Client: Which surface of the target does this antibody Fv cover? The target is the uncharacterized protein AF_1218 from Archaeoglobus fulgidus.

Target sequence: MNGEVESRLRKYLERDKNGLRRELLRVLLEGKKFTTSEIHDILSRRGYSISPRGVSAMVGLISARLGILKTELGEKNRYYLKSEYADLVRKIVEEFE

Starting design: VH: QVQLQESGPGLVKPSETLSLTCTVSGFSVRFAQWHWVRQAPGKGLEWLGVIYSTGAATYNTPFTSRLTISVDTSKNQFSLKLSSVTAADTAVYYCAREKVSYFDHWGQGTLVTVSS VL: EIVLTQSPDFQSVTPKEKVTITCRASQSVSKNLHWYQQKPDQSPKLLIKHVSESVSGIPSRFSGSGSGTDFTLTINSLEAEDAATYYCQQLTDGRSTFGQGTKLEIK

Structure prediction before any mutation:
Amino acid sequence: MNGEVESRLRKYLERDKNGLRRELLRVLLEGKKFTTSEIHDILSRRGYSISPRGVSAMVGLISARLGILKTELGEKNRYYLKSEYADLVRKIVEEFE
Amino acid sequence: QVQLQESGPGLVKPSETLSLTCTVSGFSVRFAQWHWVRQAPGKGLEWLGVIYSTGAATYNTPFTSRLTISVDTSKNQFSLKLSSVTAADTAVYYCAREKVSYFDHWGQGTLVTVSS
Amino acid sequence: EIVLTQSPDFQSVTPKEKVTITCRASQSVSKNLHWYQQKPDQSPKLLIKHVSESVSGIPSRFSGSGSGTDFTLTINSLEAEDAATYYCQQLTDGRSTFGQGTKLEIK
Repeated sequence: MNGEVESRLRKYLERDKNGLRRELLRVLLEGKKFTTSEIHDILSRRGYSISPRGVSAMVGLISARLGILKTELGEKNRYYLKSEYADLVRKIVEEFE
Repeated sequence: QVQLQESGPGLVKPSETLSLTCTVSGFSVRFAQWHWVRQAPGKGLEWLGVIYSTGAATYNTPFTSRLTISVDTSKNQFSLKLSSVTAADTAVYYCAREKVSYFDHWGQGTLVTVSS
Repeated sequence: EIVLTQSPDFQSVTPKEKVTITCRASQSVSKNLHWYQQKPDQSPKLLIKHVSESVSGIPSRFSGSGSGTDFTLTINSLEAEDAATYYCQQLTDGRSTFGQGTKLEIK
């Protein structure tokens, strides 16, 4: 239910000490489909210290624990926000700023 | 509650460096992305760049060789330096806070005139 | 670079009329398109965020619509204080651009 997703998303952001989790969600809110390599490149350019494996772990946990991502299968999988959760994610990220 | 204020010299000589500081109150610079935008007299808004709390910056392409944006989290400030200025750099300079892709708070703006 | 092209550049209208201002993006910006009002000698003020979302403190006569590349700001029943320049703005991949502006005069 949306209430459980909202609660998990709030807890996910409450643990965001350096802004990395907020920044990942902001990237996903651009409305594009991203490979984990593309996400890693973006976060690295923005000065966040995280390994490619770290990005893959974060995306995997968001997908498994929050249930807010779709995966487009291909040579490299691409990730993007489920349309039904995009407004919720945006609202929560706005509240934590 | 959140307030941004630009400060710096209003007159800069050609070929010198324009230097401005944005002081943020009511919110920590660590938790947002911060932008500089300028507006030449009678012209539209021109985006200059963004600074992340990490110290990383992205600059609008025409400015990549002349523009430096920095952040000082201990003073809750971010700054702009634009080198080798000409009369074309005369503008009102604004600092702004980004929320999710939009700018919800702006400074009052400061006019910088480039003149001998 | 994503170019935002506004139309018209200038419009003179009578109070209480409806005005539409358009913004066309050179490529999709999804819902990350926002509108600002700027009065002479003032900072820009956010009017509409994410295409159509209202902003606290903004009169309900301002509304937005559109998707992808084509967006519209609508001002119903104009008031004299709406004389200003209006800008659309997008931010994608850490880079922002503004439309060239639409100057609105009220008779």

Consultant: A largely helical, highly charged surface. The heavy chain meets target E23, R26, R46 to Y48 and the area around E94, while the light chain reaches E30, R45, R46, R90 and E94. Numbering is sequential along each chain. All structures and outcomes here are computed predictions, so real binding may differ.

Client: What does D to H at light position 93 do?

Consultant: It makes a poorer predicted binder. In CDR-L3, the aspartate forms salt bridges with target R45 and R46 and a backbone hydrogen bond to E30. Histidine exchanges these for contact with target K32, apparently a poor trade. The starting design stays the baseline.

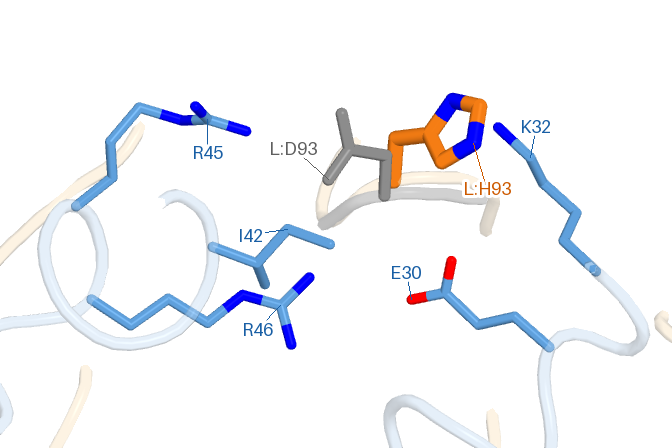
D to H at light position 93, with the old side chain gray, the new one orange, and target E30, K32, R45 and R46 blue. In every panel, a dashed line is a polar contact in that particular model; only those that persist from model to model count as bonds in the text.

Client: And Y to H at heavy position 52, K to I at heavy 99 and N to V at light 32?

Consultant: A large predicted loss. Heavy H52 still rests on target R46 but loses the hydrogen bond to it and the contact with E23. The nonpolar heavy I99 and light V32 give up hydrogen bonds to the target backbone at E94 and E30, respectively. Any of these could contribute.

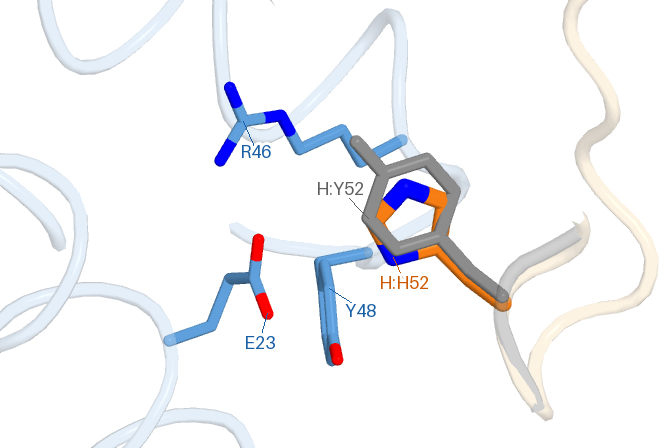
Y to H at heavy position 52, with target E23, R46 and Y48.

Client: What about heavy T to Y at position 54, A to H at 56 and V to Q at 100?

Consultant: That comes out far behind in the prediction. Heavy T54 and A56 cover target R46 to Y48, and V100 nestles against target L29, R90, V93 and E94. The edited binder cannot be placed reliably, so its contacts explain nothing.

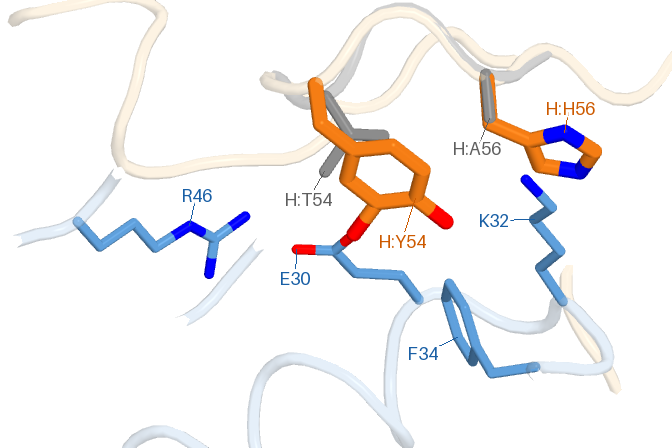
Heavy T to Y at position 54 and A to H at 56, with the old binder overlaid on the new pose near target E30, K32, F34 and R46.

Client: H to R at light position 50?

Consultant: The prediction hardly moves. This CDR-L2 residue stays against target R90, though a hydrogen bond gives way to neighboring positive charges. The contacts do not explain why that costs so little. The edit is not kept.

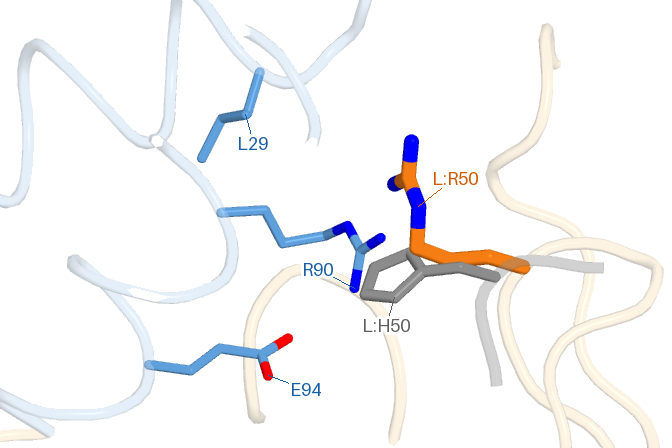
H to R at light position 50, with target L29, R90 and E94.

Client: How does Q to H at heavy position 33 fare with light T to I at 92 and D to N at 93?

Consultant: About level in the prediction, so the baseline stands. Heavy H33 preserves the hydrogen bonds to target E23 and R26, and light 92 remains peripheral. Light N93 loses the salt bridges but keeps its backbone bond to target E30, suggesting that charge there is dispensable in this combination.

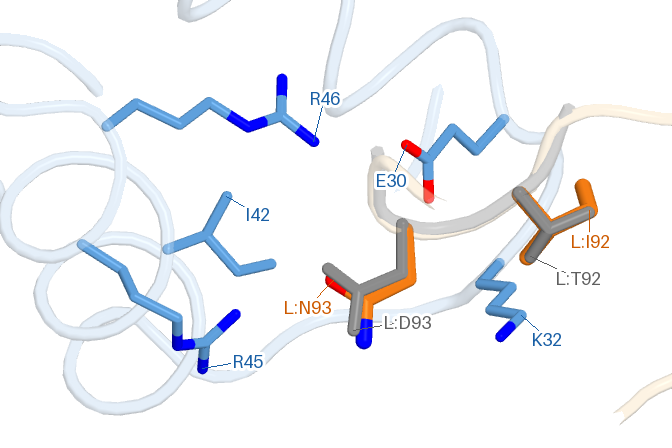
Light D to N at position 93 and T to I at 92, with target E30, K32, R45 and R46.

Client: T to M at heavy position 54, with light K to Y at 49 and D to H at 93?

Consultant: A much poorer predicted binder. Methionine lacks threonine's hydroxyl and loses the hydrogen bond to the target R46 backbone. Light Y49 drops the salt bridge to target E94, and light H93, already unfavorable alone, again contacts target K32 instead of the arginines.

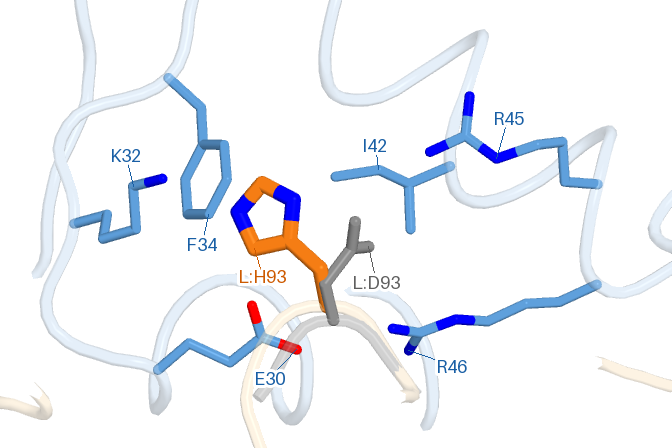
D to H at light position 93, with target E30, K32, R45 and R46.

Client: A to S at heavy position 32 and L to N at light 91?

Consultant: A predicted loss. Neither original residue steadily contacts the target, and the serine only grazes target E97. Heavy V100 loses some packing, so these more polar residues may act indirectly, by shifting the loops.

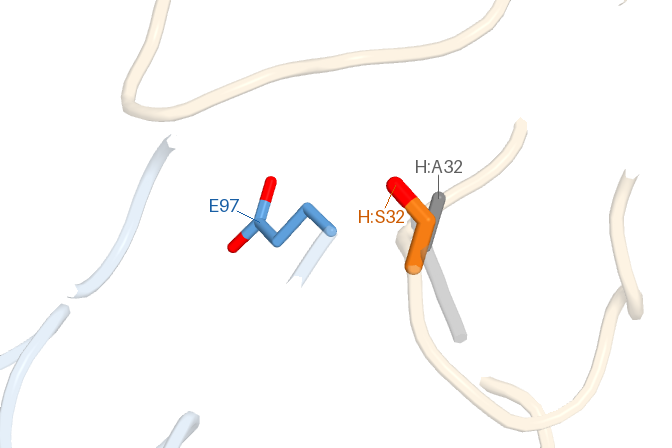
A to S at heavy position 32, with target E97.

Client: What happens with heavy Y to D at position 52 and Y to K at 102, plus K to R at light 49?

Consultant: The design falls far behind in the prediction. Heavy Y52 and Y102 provide packing and hydrogen bonds to target R46 and E94, respectively. Removing those rings may be costly, but there is no dependable new arrangement to check that against.

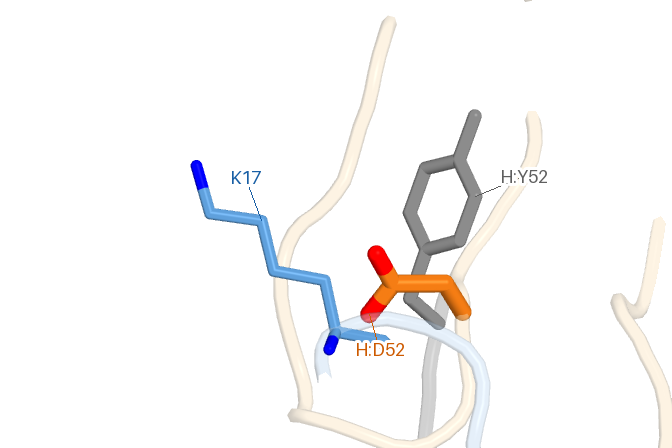
Y to D at heavy position 52, with the old binder overlaid on the new pose near target K17.

Client: Q to Y at heavy position 33?

Consultant: No real predicted change, and it is not kept. The CDR-H1 tyrosine hydrogen-bonds to target E23 and Y48, where glutamine bonds to E23 and R26. Nearby heavy Y52 loses its bond to target R46, perhaps offsetting any benefit.

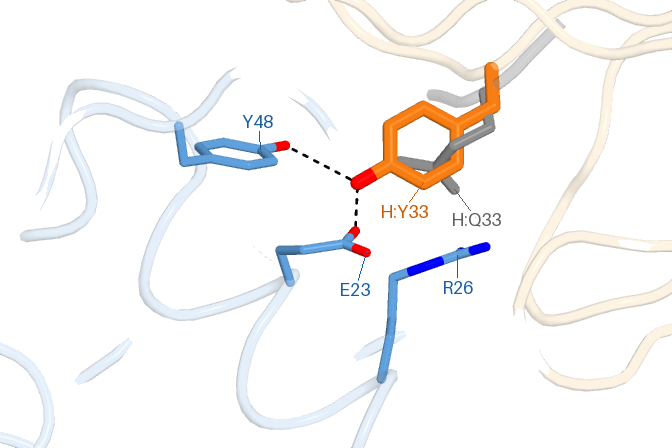
Q to Y at heavy position 33, with target E23, R26 and Y48.

Client: S to L at heavy position 53?

Consultant: A better predicted binder, and the new baseline. Serine has no lasting target contact, whereas leucine reaches from CDR-H2 to brush target N18, G19, R22 and Y48. It may fill space at the rim, although such light contacts explain the gain only partly.

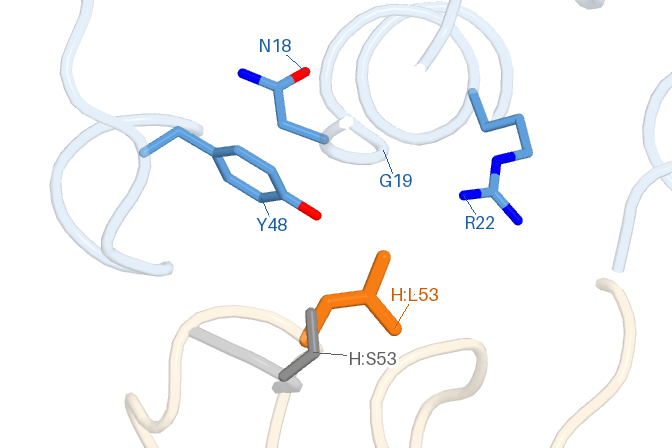
S to L at heavy position 53, with target N18, G19, R22 and Y48.

Client: Light K to Q at position 31 and D to Y at 93?

Consultant: That trial comes out behind in the prediction. Light 31 loses its salt bridge to target D87, and light 93 loses those to R45 and R46, leaning on target K32 instead. Lost charge pairing or the bulky ring could be responsible.

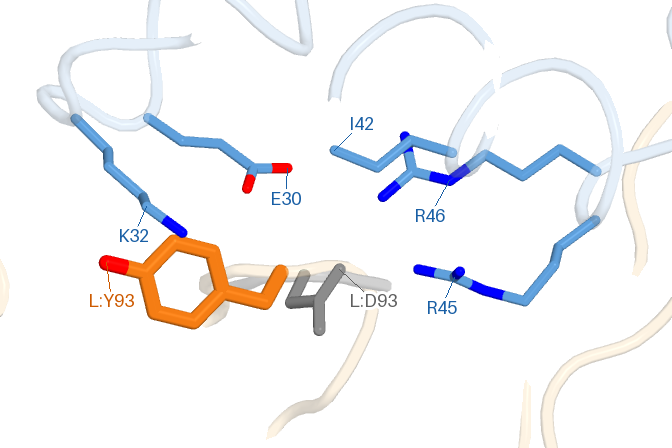
D to Y at light position 93, with target E30, K32, R45 and R46.

Client: T to D at light position 92?

Consultant: A predicted tie, leaving the baseline alone. Threonine skims target E30 and K32. Aspartate forms a salt bridge with that lysine but also sits near the glutamate, so attraction and repulsion plausibly cancel.

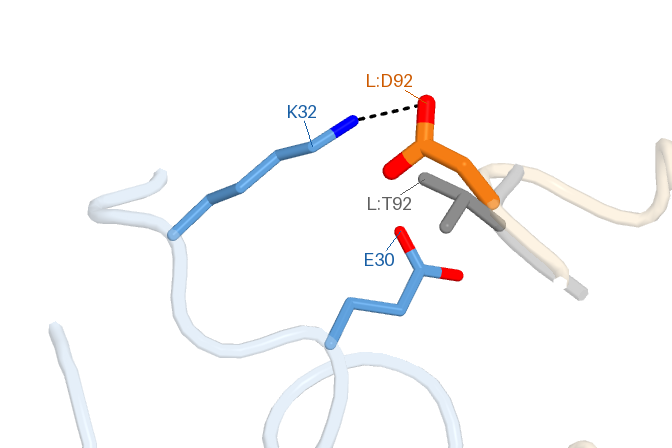
T to D at light position 92, with target E30 and K32.

Client: Heavy F to N at position 31 and Q to H at 33?

Consultant: A slight predicted gain, and both edits carry forward. Heavy 31 only grazes target R22 either way. Heavy H33 keeps the hydrogen bond to target E23 but not R26, while heavy L53 settles against target Y48. That packing may help, but neither edit can be credited alone.

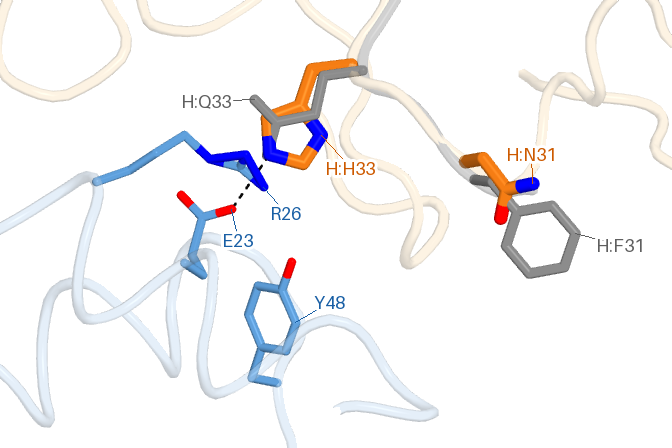
Heavy Q to H at position 33 and F to N at 31, with target E23, R26 and Y48.

Client: K to Y at light position 49, by itself?

Consultant: Predicted binding is essentially unchanged, so lysine stays. This framework position loses its salt bridge to target E94, but heavy K99 forms one there, which may compensate.

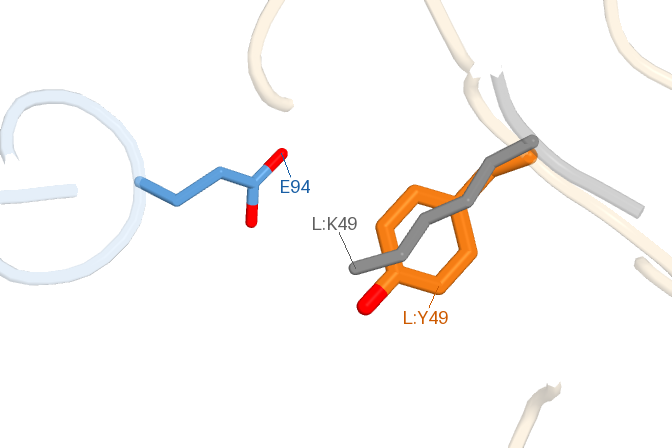
K to Y at light position 49, with target E94.

Client: Light S to I at position 30 and E to H at 53?

Consultant: The pair gives a poorer predicted binder. Light 30 stays marginal near target E30 and G31, and histidine removes a negative charge near target E94. That looks helpful, but light D93 loses its salt bridge to target R45, a possible indirect cost.

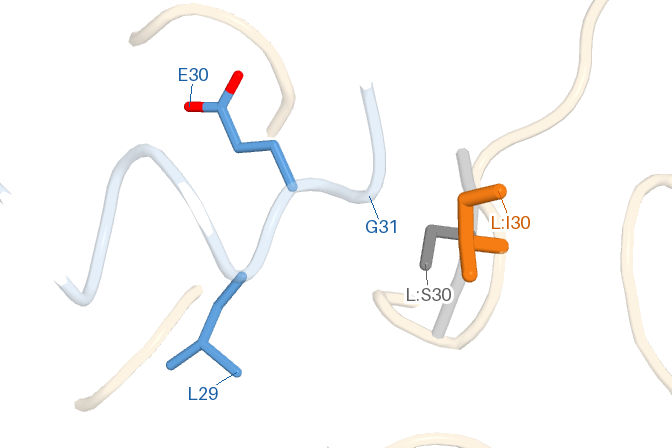
S to I at light position 30, with target L29, E30 and G31.

Client: Heavy T to Q at position 54, A to W at 56 and V to M at 100?

Consultant: The predicted loss is large. Heavy W56 spreads over target R45 to G47, and heavy M100 extends to target R26 and R90. However, heavy 54 moves its hydrogen bond from the backbone of target R46 to that of N18, and heavy L53 loses its packing against target Y48. The larger residues may disturb the fit despite touching more surface.

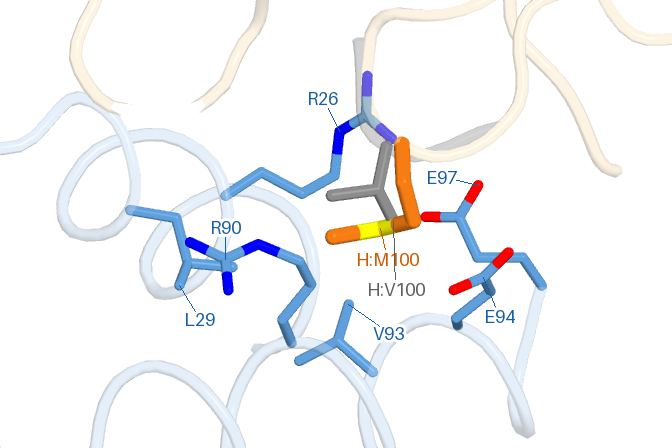
V to M at heavy position 100, with target R26, R90, V93, E94 and E97.

Client: T to I at light position 92, by itself?

Consultant: It draws level in the prediction and is not adopted. Isoleucine lies against target E30, which threonine only skims, but the closer contact brings no clear benefit.

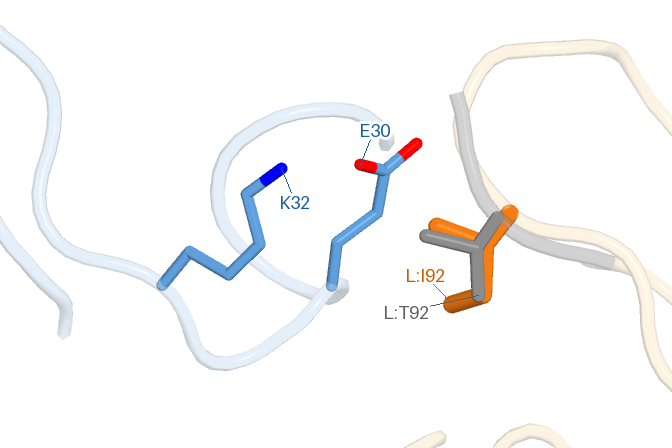
T to I at light position 92, with target E30 and K32.

Client: And T to I at light position 92 with heavy S to P at 28 and E to Q at 98?

Consultant: This comes out slightly ahead in the prediction and becomes the baseline. Light I92 again meets target E30. Since it is neutral alone, the heavy edits probably contribute. Heavy P28, like serine, makes no steady contact but might stiffen CDR-H1, while Q98 removes a negative charge near target E97.

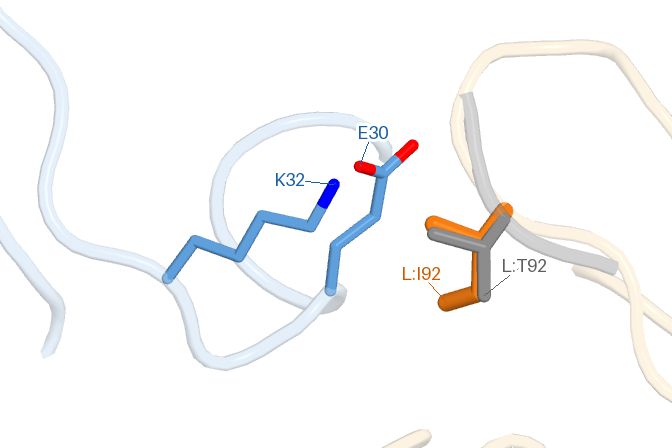
T to I at light position 92, beside target E30 and K32.

Client: H to R at heavy position 33 and D to W at light 93?

Consultant: A predicted loss. Arginine pairs with target E23 and E97 but puts positive charge beside R26, to which histidine hydrogen-bonds in the baseline. Tryptophan gives up the salt bridge to target R45 and lies against E30 and K32. Their effects cannot be separated.

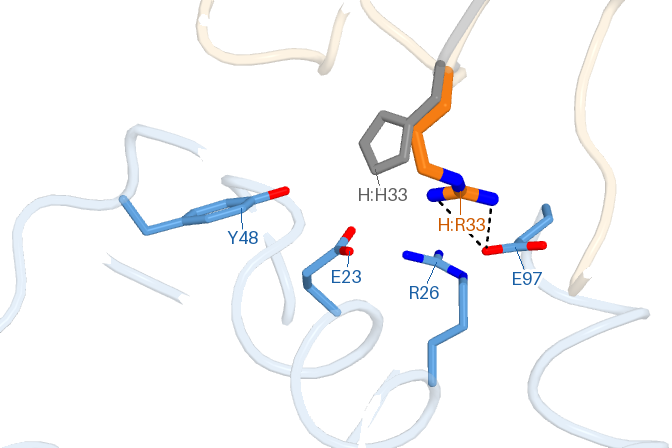
H to R at heavy position 33, with target E23, R26, Y48 and E97.

Client: Where does that leave the design?

Consultant: The best overall carries heavy P28, N31, H33, L53 and Q98 with light I92. It is a far better predicted binder than the start, with a confidently modelled interface.

Final design: VH: QVQLQESGPGLVKPSETLSLTCTVSGFPVRNAHWHWVRQAPGKGLEWLGVIYLTGAATYNTPFTSRLTISVDTSKNQFSLKLSSVTAADTAVYYCARQKVSYFDHWGQGTLVTVSS VL: EIVLTQSPDFQSVTPKEKVTITCRASQSVSKNLHWYQQKPDQSPKLLIKHVSESVSGIPSRFSGSGSGTDFTLTINSLEAEDAATYYCQQLIDGRSTFGQGTKLEIK

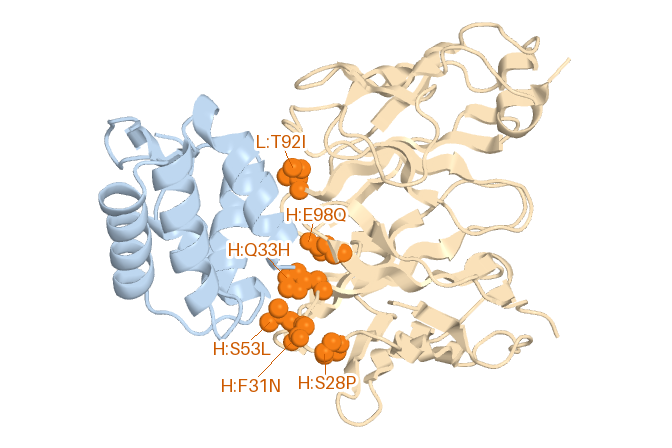
The final complex, with the target pale blue, the binder pale orange and side chains that differ from the start as orange spheres.

Client: So what does this target want from a binder?

Consultant: The predictions favor a close CDR-H2 fit over target R46 to Y48: aromatic heavy Y52, nonpolar L53, hydrogen-bonding T54 and small A56. Leucine at heavy 53 is the only edit with a predicted gain on its own. Around target E94, they favor compact heavy V100 and aromatic Y102. Facing target E23 and R26, heavy 33 suits a hydrogen-bonding residue such as histidine, glutamine or tyrosine.

On the light chain, they favor K31 opposite target D87 and a small polar residue at 93, where aspartate pairs with target R45. Light 49, 50 and 92 tolerate the single edits tried.

They disfavor rings at light 93, replacing heavy Y52, and enlarging heavy 54, 56 and 100 together, though most of that evidence comes from combined edits. Above all, they favor filling space at the rim while preserving the hydrogen bonds and compact side chains that already fit.